# Substitutions in a minibinder against a DUF6228 family protein

The target is a DUF6228 family protein from Actinomycetes.

Target sequence: MTIPARLPAGTFVKLERCRRPHDDALGLFGARVEAPGLSASLEVETLNGDGLDSFVQSLGNDFRGWTDERIWASFRGDLELRASHSGRLIWLSWTLRFPEPTEEDPAVWTATVRVHLTPGEDLRVFNSDVAAFLNV

Starting binder: MRKRLLGKKTAEDFARALAEEVRENPGMTDEEIREGAREYVTERKKRNPHNGLPLERATDLQLVAYKRVLSQ

Folding the sequences together gives this model.
Amino acid sequence: MTIPARLPAGTFVKLERCRRPHDDALGLFGARVEAPGLSASLEVETLNGDGLDSFVQSLGNDFRGWTDERIWASFRGDLELRASHSGRLIWLSWTLRFPEPTEEDPAVWTATVRVHLTPGEDLRVFNSDVAAFLNV
Amino acid sequence: MRKRLLGKKTAEDFARALAEEVRENPGMTDEEIREGAREYVTERKKRNPHNGLPLERATDLQLVAYKRVLSQ
């Protein structure tokens, strides 16, 4: 799925190839960010999507506005989504980290792409798309 | 729970390590096994406080992976 947003040419965020290799709670999907001068991707491991669908649903429930940032991250911290509401637009900052930092091993790289959606149509599509993407 | 198990980087690696621990220690109770999984999830959530799963939910899901691995 591509995040529904108006962006410069060659800029996008994709979540793709959602699957359960063992037909249980352990899930994998690819996360890919593209922008001029930036291309990054990695495989994200979750337990039943780590509640990403519930997180996005909560943004949809509050489409009229919220204060401060709302943050979701995958179990390993290799994918992070930060959401803020400006009143007219919802800003999504998608961050990839490889590998997750530990006390012994810091991340080799991080990449962040910021996109925006409208609180009405785009957010509704995003909510629906995430739910369908994780339903495997 | 052993520090070795708490350091596993993936849910699959932890599930395999827990199953090995249980096979080597046949007296482990279901309560002890669940507590080991809860300790792992707790440690991971400290490193990533914005993970979207509630603690008990993530523990339940980790035990699903463990049970699959144990049955292999």

All structures and binding effects here are computed predictions, not experimental measurements.

## Val64 to Lys and Gln72 to Glu

Val64 to Lys with Gln72 to Glu, applied to the starting binder, yields a looser predicted binder, so the starting design remains the baseline. Binder Val64, in helix 4, grazes target Asp24 and Ala25, whereas lysine holds no lasting contact. Position 72 makes none in either form. Elsewhere, binder Arg44 loses its salt bridge to target Glu100, and binder Asn51 its hydrogen bond to target Asp50, so the cost may be indirect.

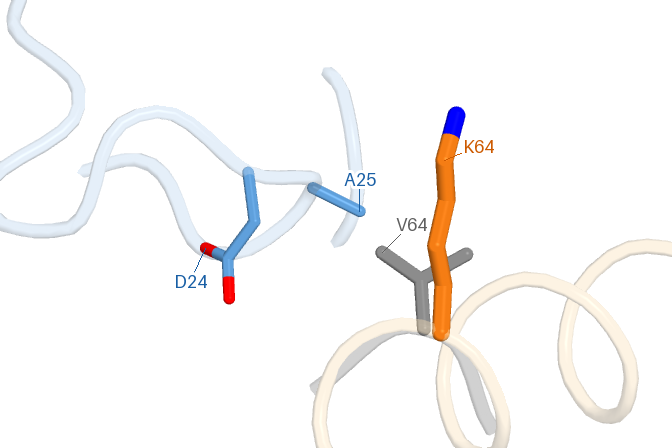
Binder Val64 to Lys, with the old side chain gray, the new one orange, and target Asp24 and Ala25 blue. The close-ups each come from a single predicted structure, whose polar contacts are dashed; the text counts only contacts that most of the models share.

## Lys9 to Arg and Val64 to Ser

With Lys9 to Arg and Val64 to Ser, the binder likely ranks alongside the baseline, which is kept. In the binder's loop, Arg9 turns glancing contacts into salt bridges with target Glu100 and Asp105, while Ser64 stays as peripheral as valine. Binder Arg44 loses its own bridge to target Glu100, perhaps offsetting the gain.

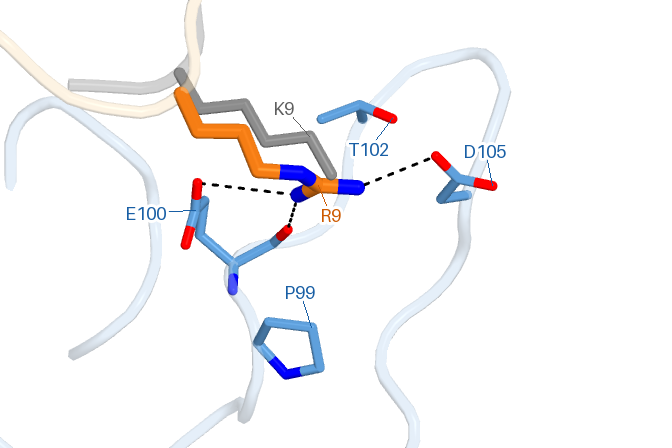
Binder Lys9 to Arg, with target Glu100, Thr102 and Asp105.

## Glu12 to Asp and Asn48 to Val

For binding, Glu12 to Asp with Asn48 to Val is predicted to be strongly detrimental. In the baseline, binder Glu12 in helix 2 rests on target Leu26, and binder Asn48, in a loop, hydrogen-bonds to the backbone of target Ser74. The mutant cannot be placed reliably, but aspartate has less reach, and a valine side chain cannot hydrogen-bond.

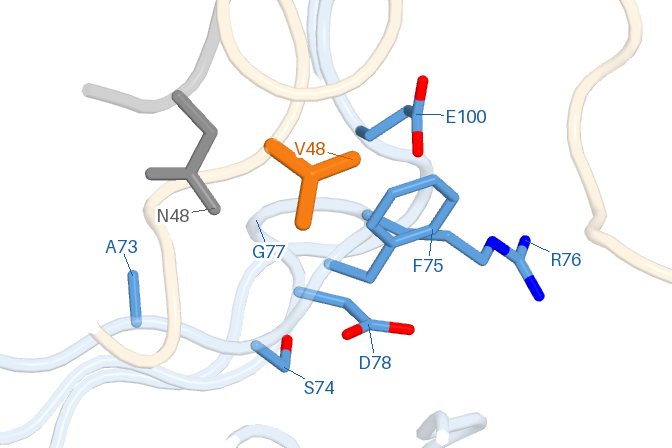
Binder Asn48 to Val, overlaid on the baseline pose, with target Ser74, Phe75 and Arg76.

## Arg44 to Trp and His50 to Leu

Arg44 to Trp with His50 to Leu yields a much looser binder in prediction. Binder Arg44, in helix 3, lies against target Phe75 and pairs with target Glu100. The binder's loop residue His50 meets target Ile71 and shares a backbone hydrogen bond with target Ala73. Tryptophan's bulk may fit poorly, though the mutant's uncertain placement leaves the cause open.

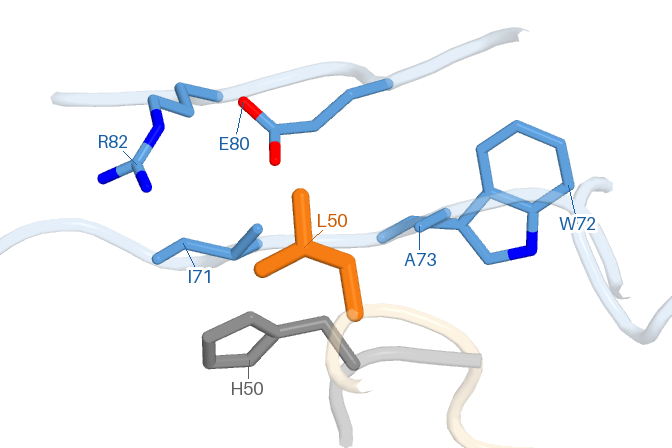
Binder His50 to Leu, overlaid on the baseline pose, with target Ile71, Trp72 and Ala73.

## Ala11 to Glu and Asn51 to Asp

With Ala11 to Glu and Asn51 to Asp, the binder likely ranks far below the baseline. Binder Ala11 hydrogen-bonds through its backbone to target Glu45, and the binder's loop residue Asn51 bonds to target Asp50 and the backbone of target Ala73. No dependable mutant complex emerges. Both substitutions put negative charge near target acids, making repulsion plausible.

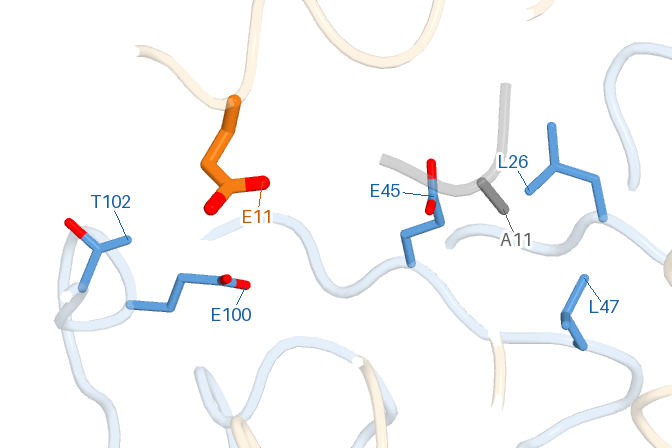
Binder Ala11 to Glu, overlaid on the baseline pose, with target Leu26, Glu45 and Leu47.

## Arg44 to Gln and Arg47 to His

For binding, Arg44 to Gln with Arg47 to His is predicted to be detrimental. Glutamine cannot keep the salt bridge from binder Arg44 to target Glu100, while binder Arg47 only skims target Glu100 and Thr102 to begin with. Removing positive charge from helix 3 may matter, but the mutant's geometry is too uncertain to tell.

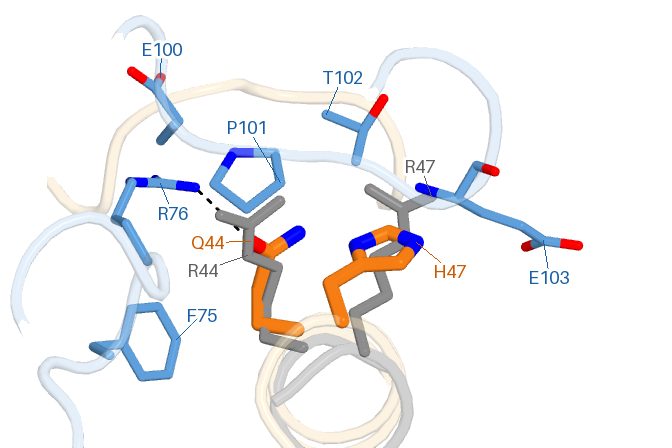
Binder Arg44 to Gln and Arg47 to His, with target Phe75, Glu100 and Thr102.

## Glu12 to Phe and Arg44 to Glu

Glu12 to Phe with Arg44 to Glu is expected to yield a much looser binder. With no trustworthy placement, the old contacts are the only guide: a bulky ring replaces the glutamate beside target Leu26, and an acid replaces the arginine paired with target Glu100. Crowding or repulsion could be responsible.

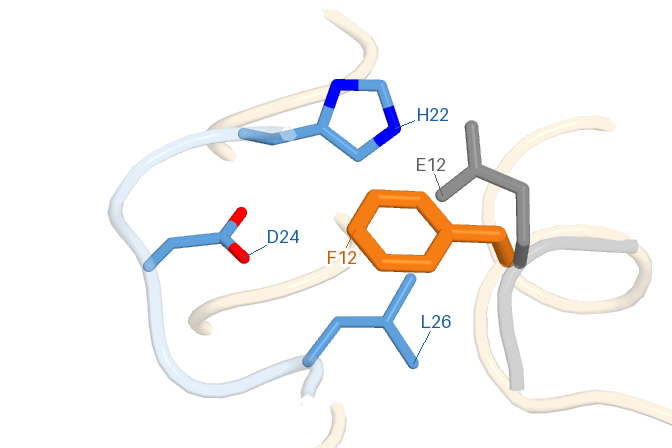
Binder Glu12 to Phe, overlaid on the baseline pose, with target His22, Asp24 and Leu26.

## His50 to Arg and Ala65 to Val

With His50 to Arg and Ala65 to Val, the binder likely ranks above the baseline, and both are carried forward. Binder Arg50 keeps histidine's contacts with target Ile71 and Ala73, despite nearing the like charge of target Arg82. In helix 4, alanine only brushes target Asp24, whereas valine also reaches lightly to target Ala25, Leu26 and Leu47, a nonpolar patch that may suit it. Binder Val41 and Lys45 take over from Tyr40 against target Phe75, and binder Glu12 gains a hydrogen bond to target His22. Neither substitution can be credited alone.

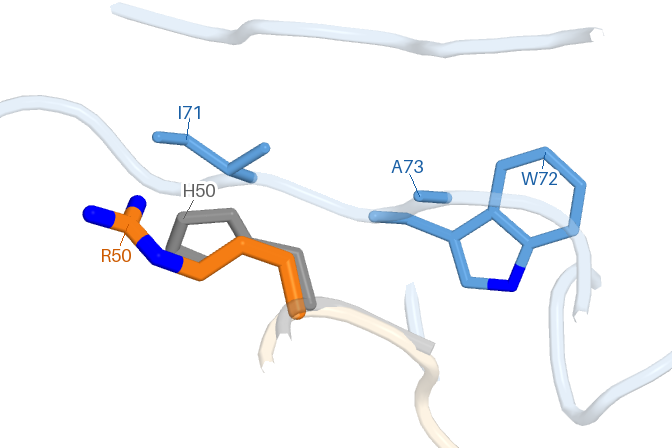
Binder His50 to Arg, with target Ile71, Trp72 and Ala73.

## Thr10 to Ser and Ala11 to Ser

For binding, Thr10 to Ser with Ala11 to Ser is predicted to be beneficial, and this mutant becomes the baseline. At the entrance to helix 2, binder position 10 still grazes target Glu45 and Arg76, and position 11 keeps its backbone bond to target Glu45. Binder Lys45 leaves target Phe75. These contacts do not explain the gain.

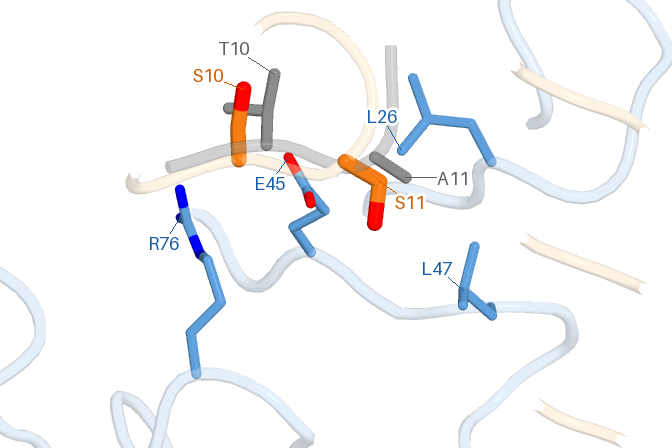
Binder Thr10 to Ser and Ala11 to Ser, with target Leu26, Glu45, Leu47 and Arg76.

## Glu12 to Lys and Asn51 to Leu

Glu12 to Lys with Asn51 to Leu yields a far looser predicted binder, whose position on the target is unresolved. Lysine reverses the charge near target His22 and Leu26. Leucine resembles asparagine in size but lacks the amide that bonds to target Asp50 and Ala73, which may leave those polar groups without partners.

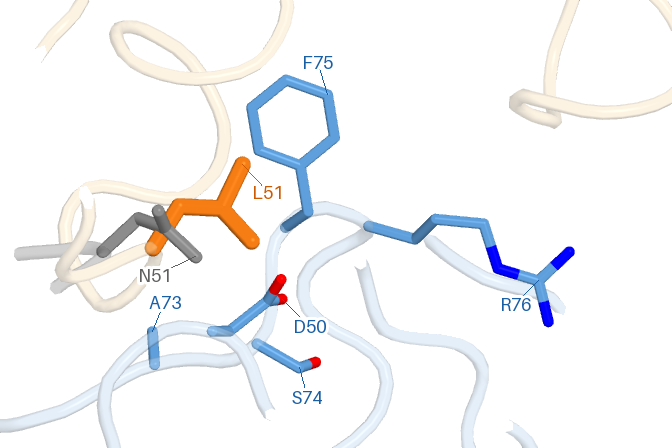
Binder Asn51 to Leu, overlaid on the baseline pose, with target Asp50, Ala73 and Phe75.

## Asn51 to Leu and Val64 to Lys

With Asn51 to Leu and Val64 to Lys, the binder likely ranks below the baseline. Binder Leu51 still sits against target Asp50 and Phe75, but asparagine's hydrogen bonds are gone. Binder Lys64 trades valine's fit against target Ala25 for a faint contact with target Asp24. Either loss could contribute.

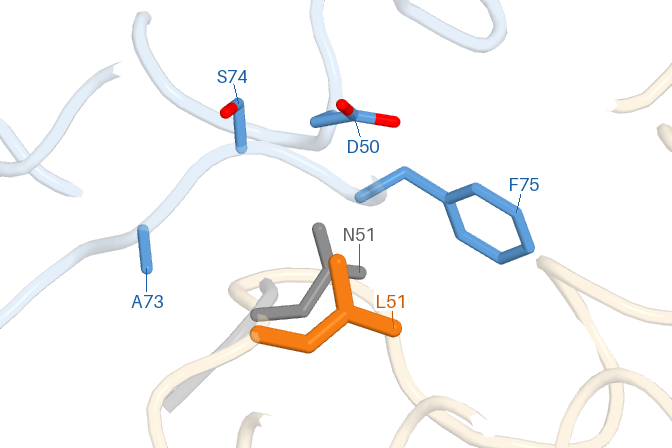
Binder Asn51 to Leu, with target Asp50, Ala73, Ser74 and Phe75.

## Glu12 to Lys and Val41 to Thr

For binding, Glu12 to Lys with Val41 to Thr is predicted to be strongly detrimental. Binder position 12 still skims target His22 and Leu26, and position 41 in helix 3 still meets target Phe75, so the contacts offer no explanation. Charge reversal, or a hydroxyl beside a nonpolar ring, might carry the cost.

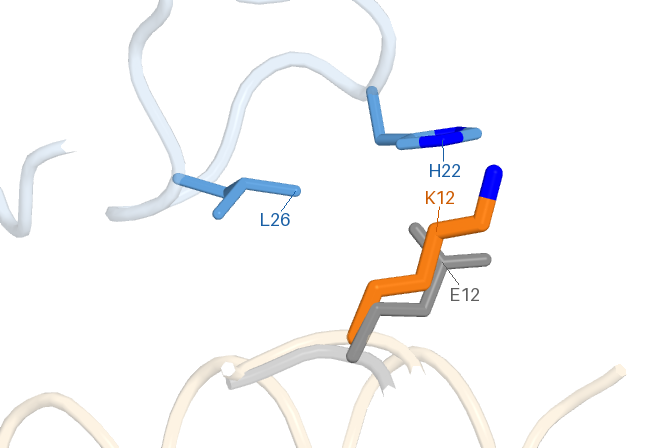
Binder Glu12 to Lys, with target His22 and Leu26.

## Ser11 to Ala and Arg44 to Leu

Ser11 to Ala with Arg44 to Leu yields a tighter predicted binder, which becomes the baseline. The restored alanine keeps the backbone bond to target Glu45. In the outgoing baseline, binder Arg44 lies on target Phe75 without a salt bridge, a nonpolar role that leucine also fills. Binder Tyr40 gains a hydrogen bond to target Arg76, and binder Lys45 and Leu53 settle against target Phe75 and Leu47, respectively. The benefit may lie in this surrounding fit.

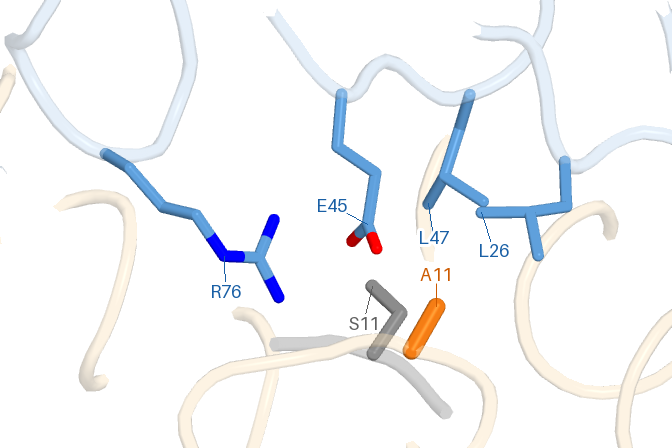
Binder Ser11 to Ala, with target Leu26, Glu45, Leu47 and Arg76.

## Glu12 to Lys and Asn51 to Leu, with Leu44 present

With Glu12 to Lys and Asn51 to Leu, the binder likely ranks far below this baseline too. The mutant has no reliable arrangement on the target. It removes the side chains that hydrogen-bond to target His22, Asp50 and Ala73, a change the newer contacts apparently cannot make up for.

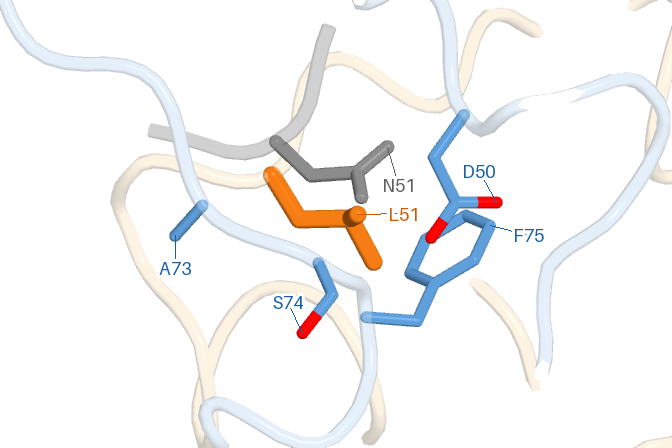
Binder Asn51 to Leu, overlaid on the baseline pose, with target Asp50, Ala73 and Phe75.

## Gln62 to Met and Val69 to Phe

For binding, Gln62 to Met with Val69 to Phe is predicted to be detrimental. Both sit in helix 4, where, before and after, position 62 only grazes target Leu47 and position 69 has no lasting partner. The penalty may arise elsewhere: binder Lys9 and Tyr40 lose hydrogen bonds to target Arg76, although binder Val65 fits more closely against target Ala25 and Leu26.

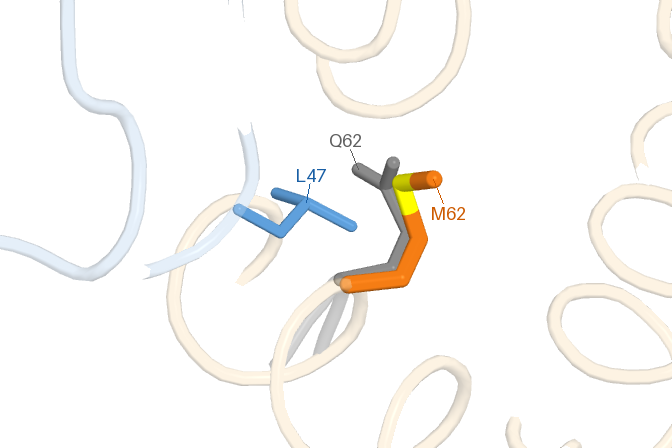
Binder Gln62 to Met, with target Leu47.

## Asn51 to Leu and Ser71 to Ala

Asn51 to Leu with Ser71 to Ala is expected to yield a much looser binder. Leucine keeps contact with target Phe75 but loses the hydrogen bonds to target Asp50 and Ala73. Binder position 71, at the end of helix 4, has no stable target contact either way, making the loss of Asn51 the likelier cause.

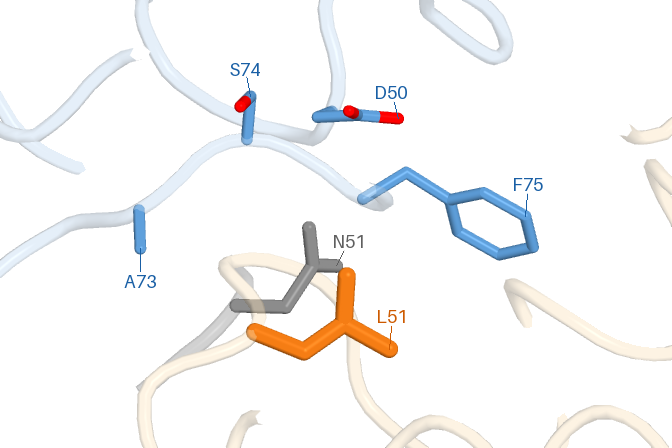
Binder Asn51 to Leu, with target Asp50, Ala73, Ser74 and Phe75.

## Leu44 to Arg and Tyr66 to Ile

With Leu44 to Arg and Tyr66 to Ile, the binder likely ranks alongside the baseline, and neither is kept. Both side chains at binder position 44 lie on target Phe75, while position 66 stays out of the interface. The tie cautions against crediting leucine alone for the earlier gain.

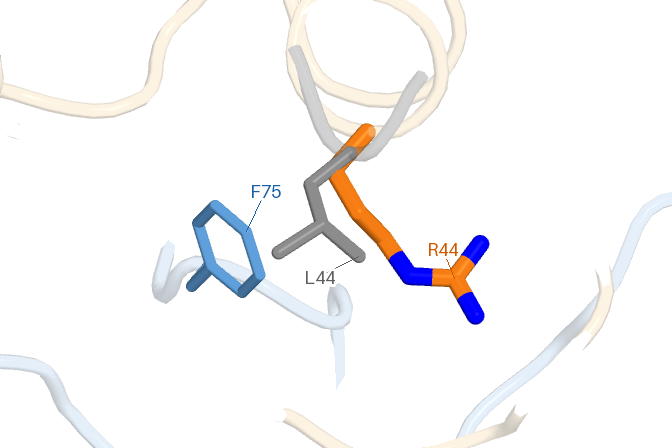
Binder Leu44 to Arg, with target Phe75.

## Asn51 to Leu and Val64 to Lys, with Leu44 present

For binding, Asn51 to Leu with Val64 to Lys is predicted to be strongly detrimental on this baseline. Asparagine's hydrogen bonds and valine's contact with target Ala25 disappear again. Binder Lys9 and Tyr40 also lose their bonds to target Arg76, and binder Glu12 its bond to target His22, which may explain the larger drop.

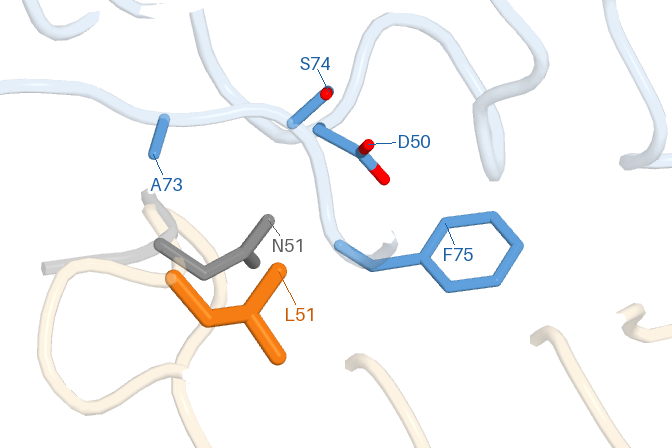
Binder Asn51 to Leu, with target Asp50, Ala73, Ser74 and Phe75.

## Ser10 to Thr and Arg50 to His

Ser10 to Thr with Arg50 to His yields a binder predicted to be equivalent to the baseline, which stays. Binder position 10 remains peripheral. Histidine keeps the contacts with target Ile71 and Ala73 and adds target Trp72, while the binder's hydrogen bonds to target Arg76 are lost. Both substitutions restore starting residues, suggesting that neither Ser10 nor Arg50 is essential.

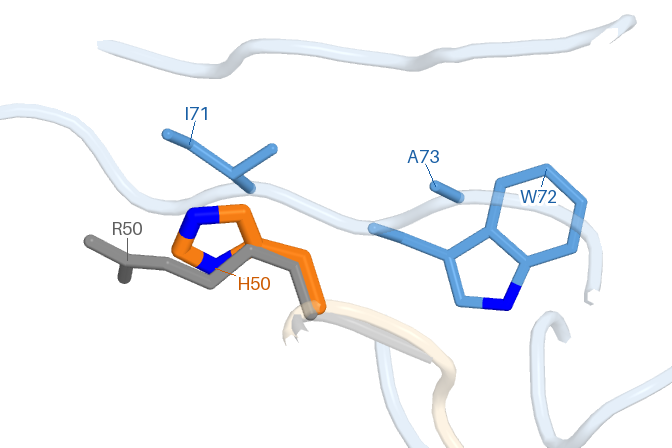
Binder Arg50 to His, with target Ile71, Trp72 and Ala73.

## What the predictions favor

The best design carries Thr10 to Ser, Arg44 to Leu, His50 to Arg and Ala65 to Val. It is predicted to bind far better than the start, through a confidently modelled interface.

Final binder: MRKRLLGKKSAEDFARALAEEVRENPGMTDEEIREGAREYVTELKKRNPRNGLPLERATDLQLVVYKRVLSQ

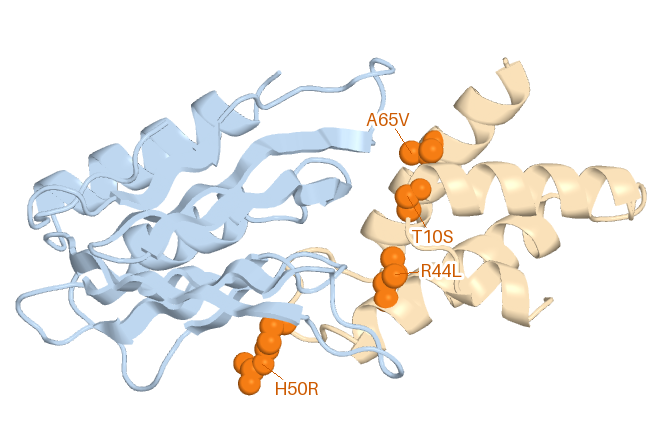
The final complex, with the target pale blue, the binder pale orange, and side chains that differ from the start as orange spheres.

The predictions favor surrounding target Phe75 with binder Val41, Leu44, Lys45, Asn48, Asn51, Leu53 and Ala58. Leucine or arginine serves at position 44, plausibly through its aliphatic carbons. In the binder's loop, Asn51 supplies a hydrogen-bonding amide, while position 50, as histidine or arginine, and Gly52 pair backbone to backbone with target Ala73 and Asp50.

Along binder helix 4, they favor nonpolar Leu61, Val64 and Val65 near target Ala25, with binder Arg68 forming a salt bridge to target Asp24. In helix 2, they favor a small alanine or serine at position 11, beside target Glu45, and glutamate at position 12, beside target His22. The hydrogen bonds to target Arg76 appear dispensable, since some mutants lose them and still tie.

Above all, the predictions argue against replacing binder Glu12 or Asn51. Every mutant that does so ranks lower, although each carries a second substitution. With the same caveat, they disfavor lysine at binder position 64, valine at 48, tryptophan or glutamine at 44, and new acidic side chains facing target Glu45, Asp50 or Glu100.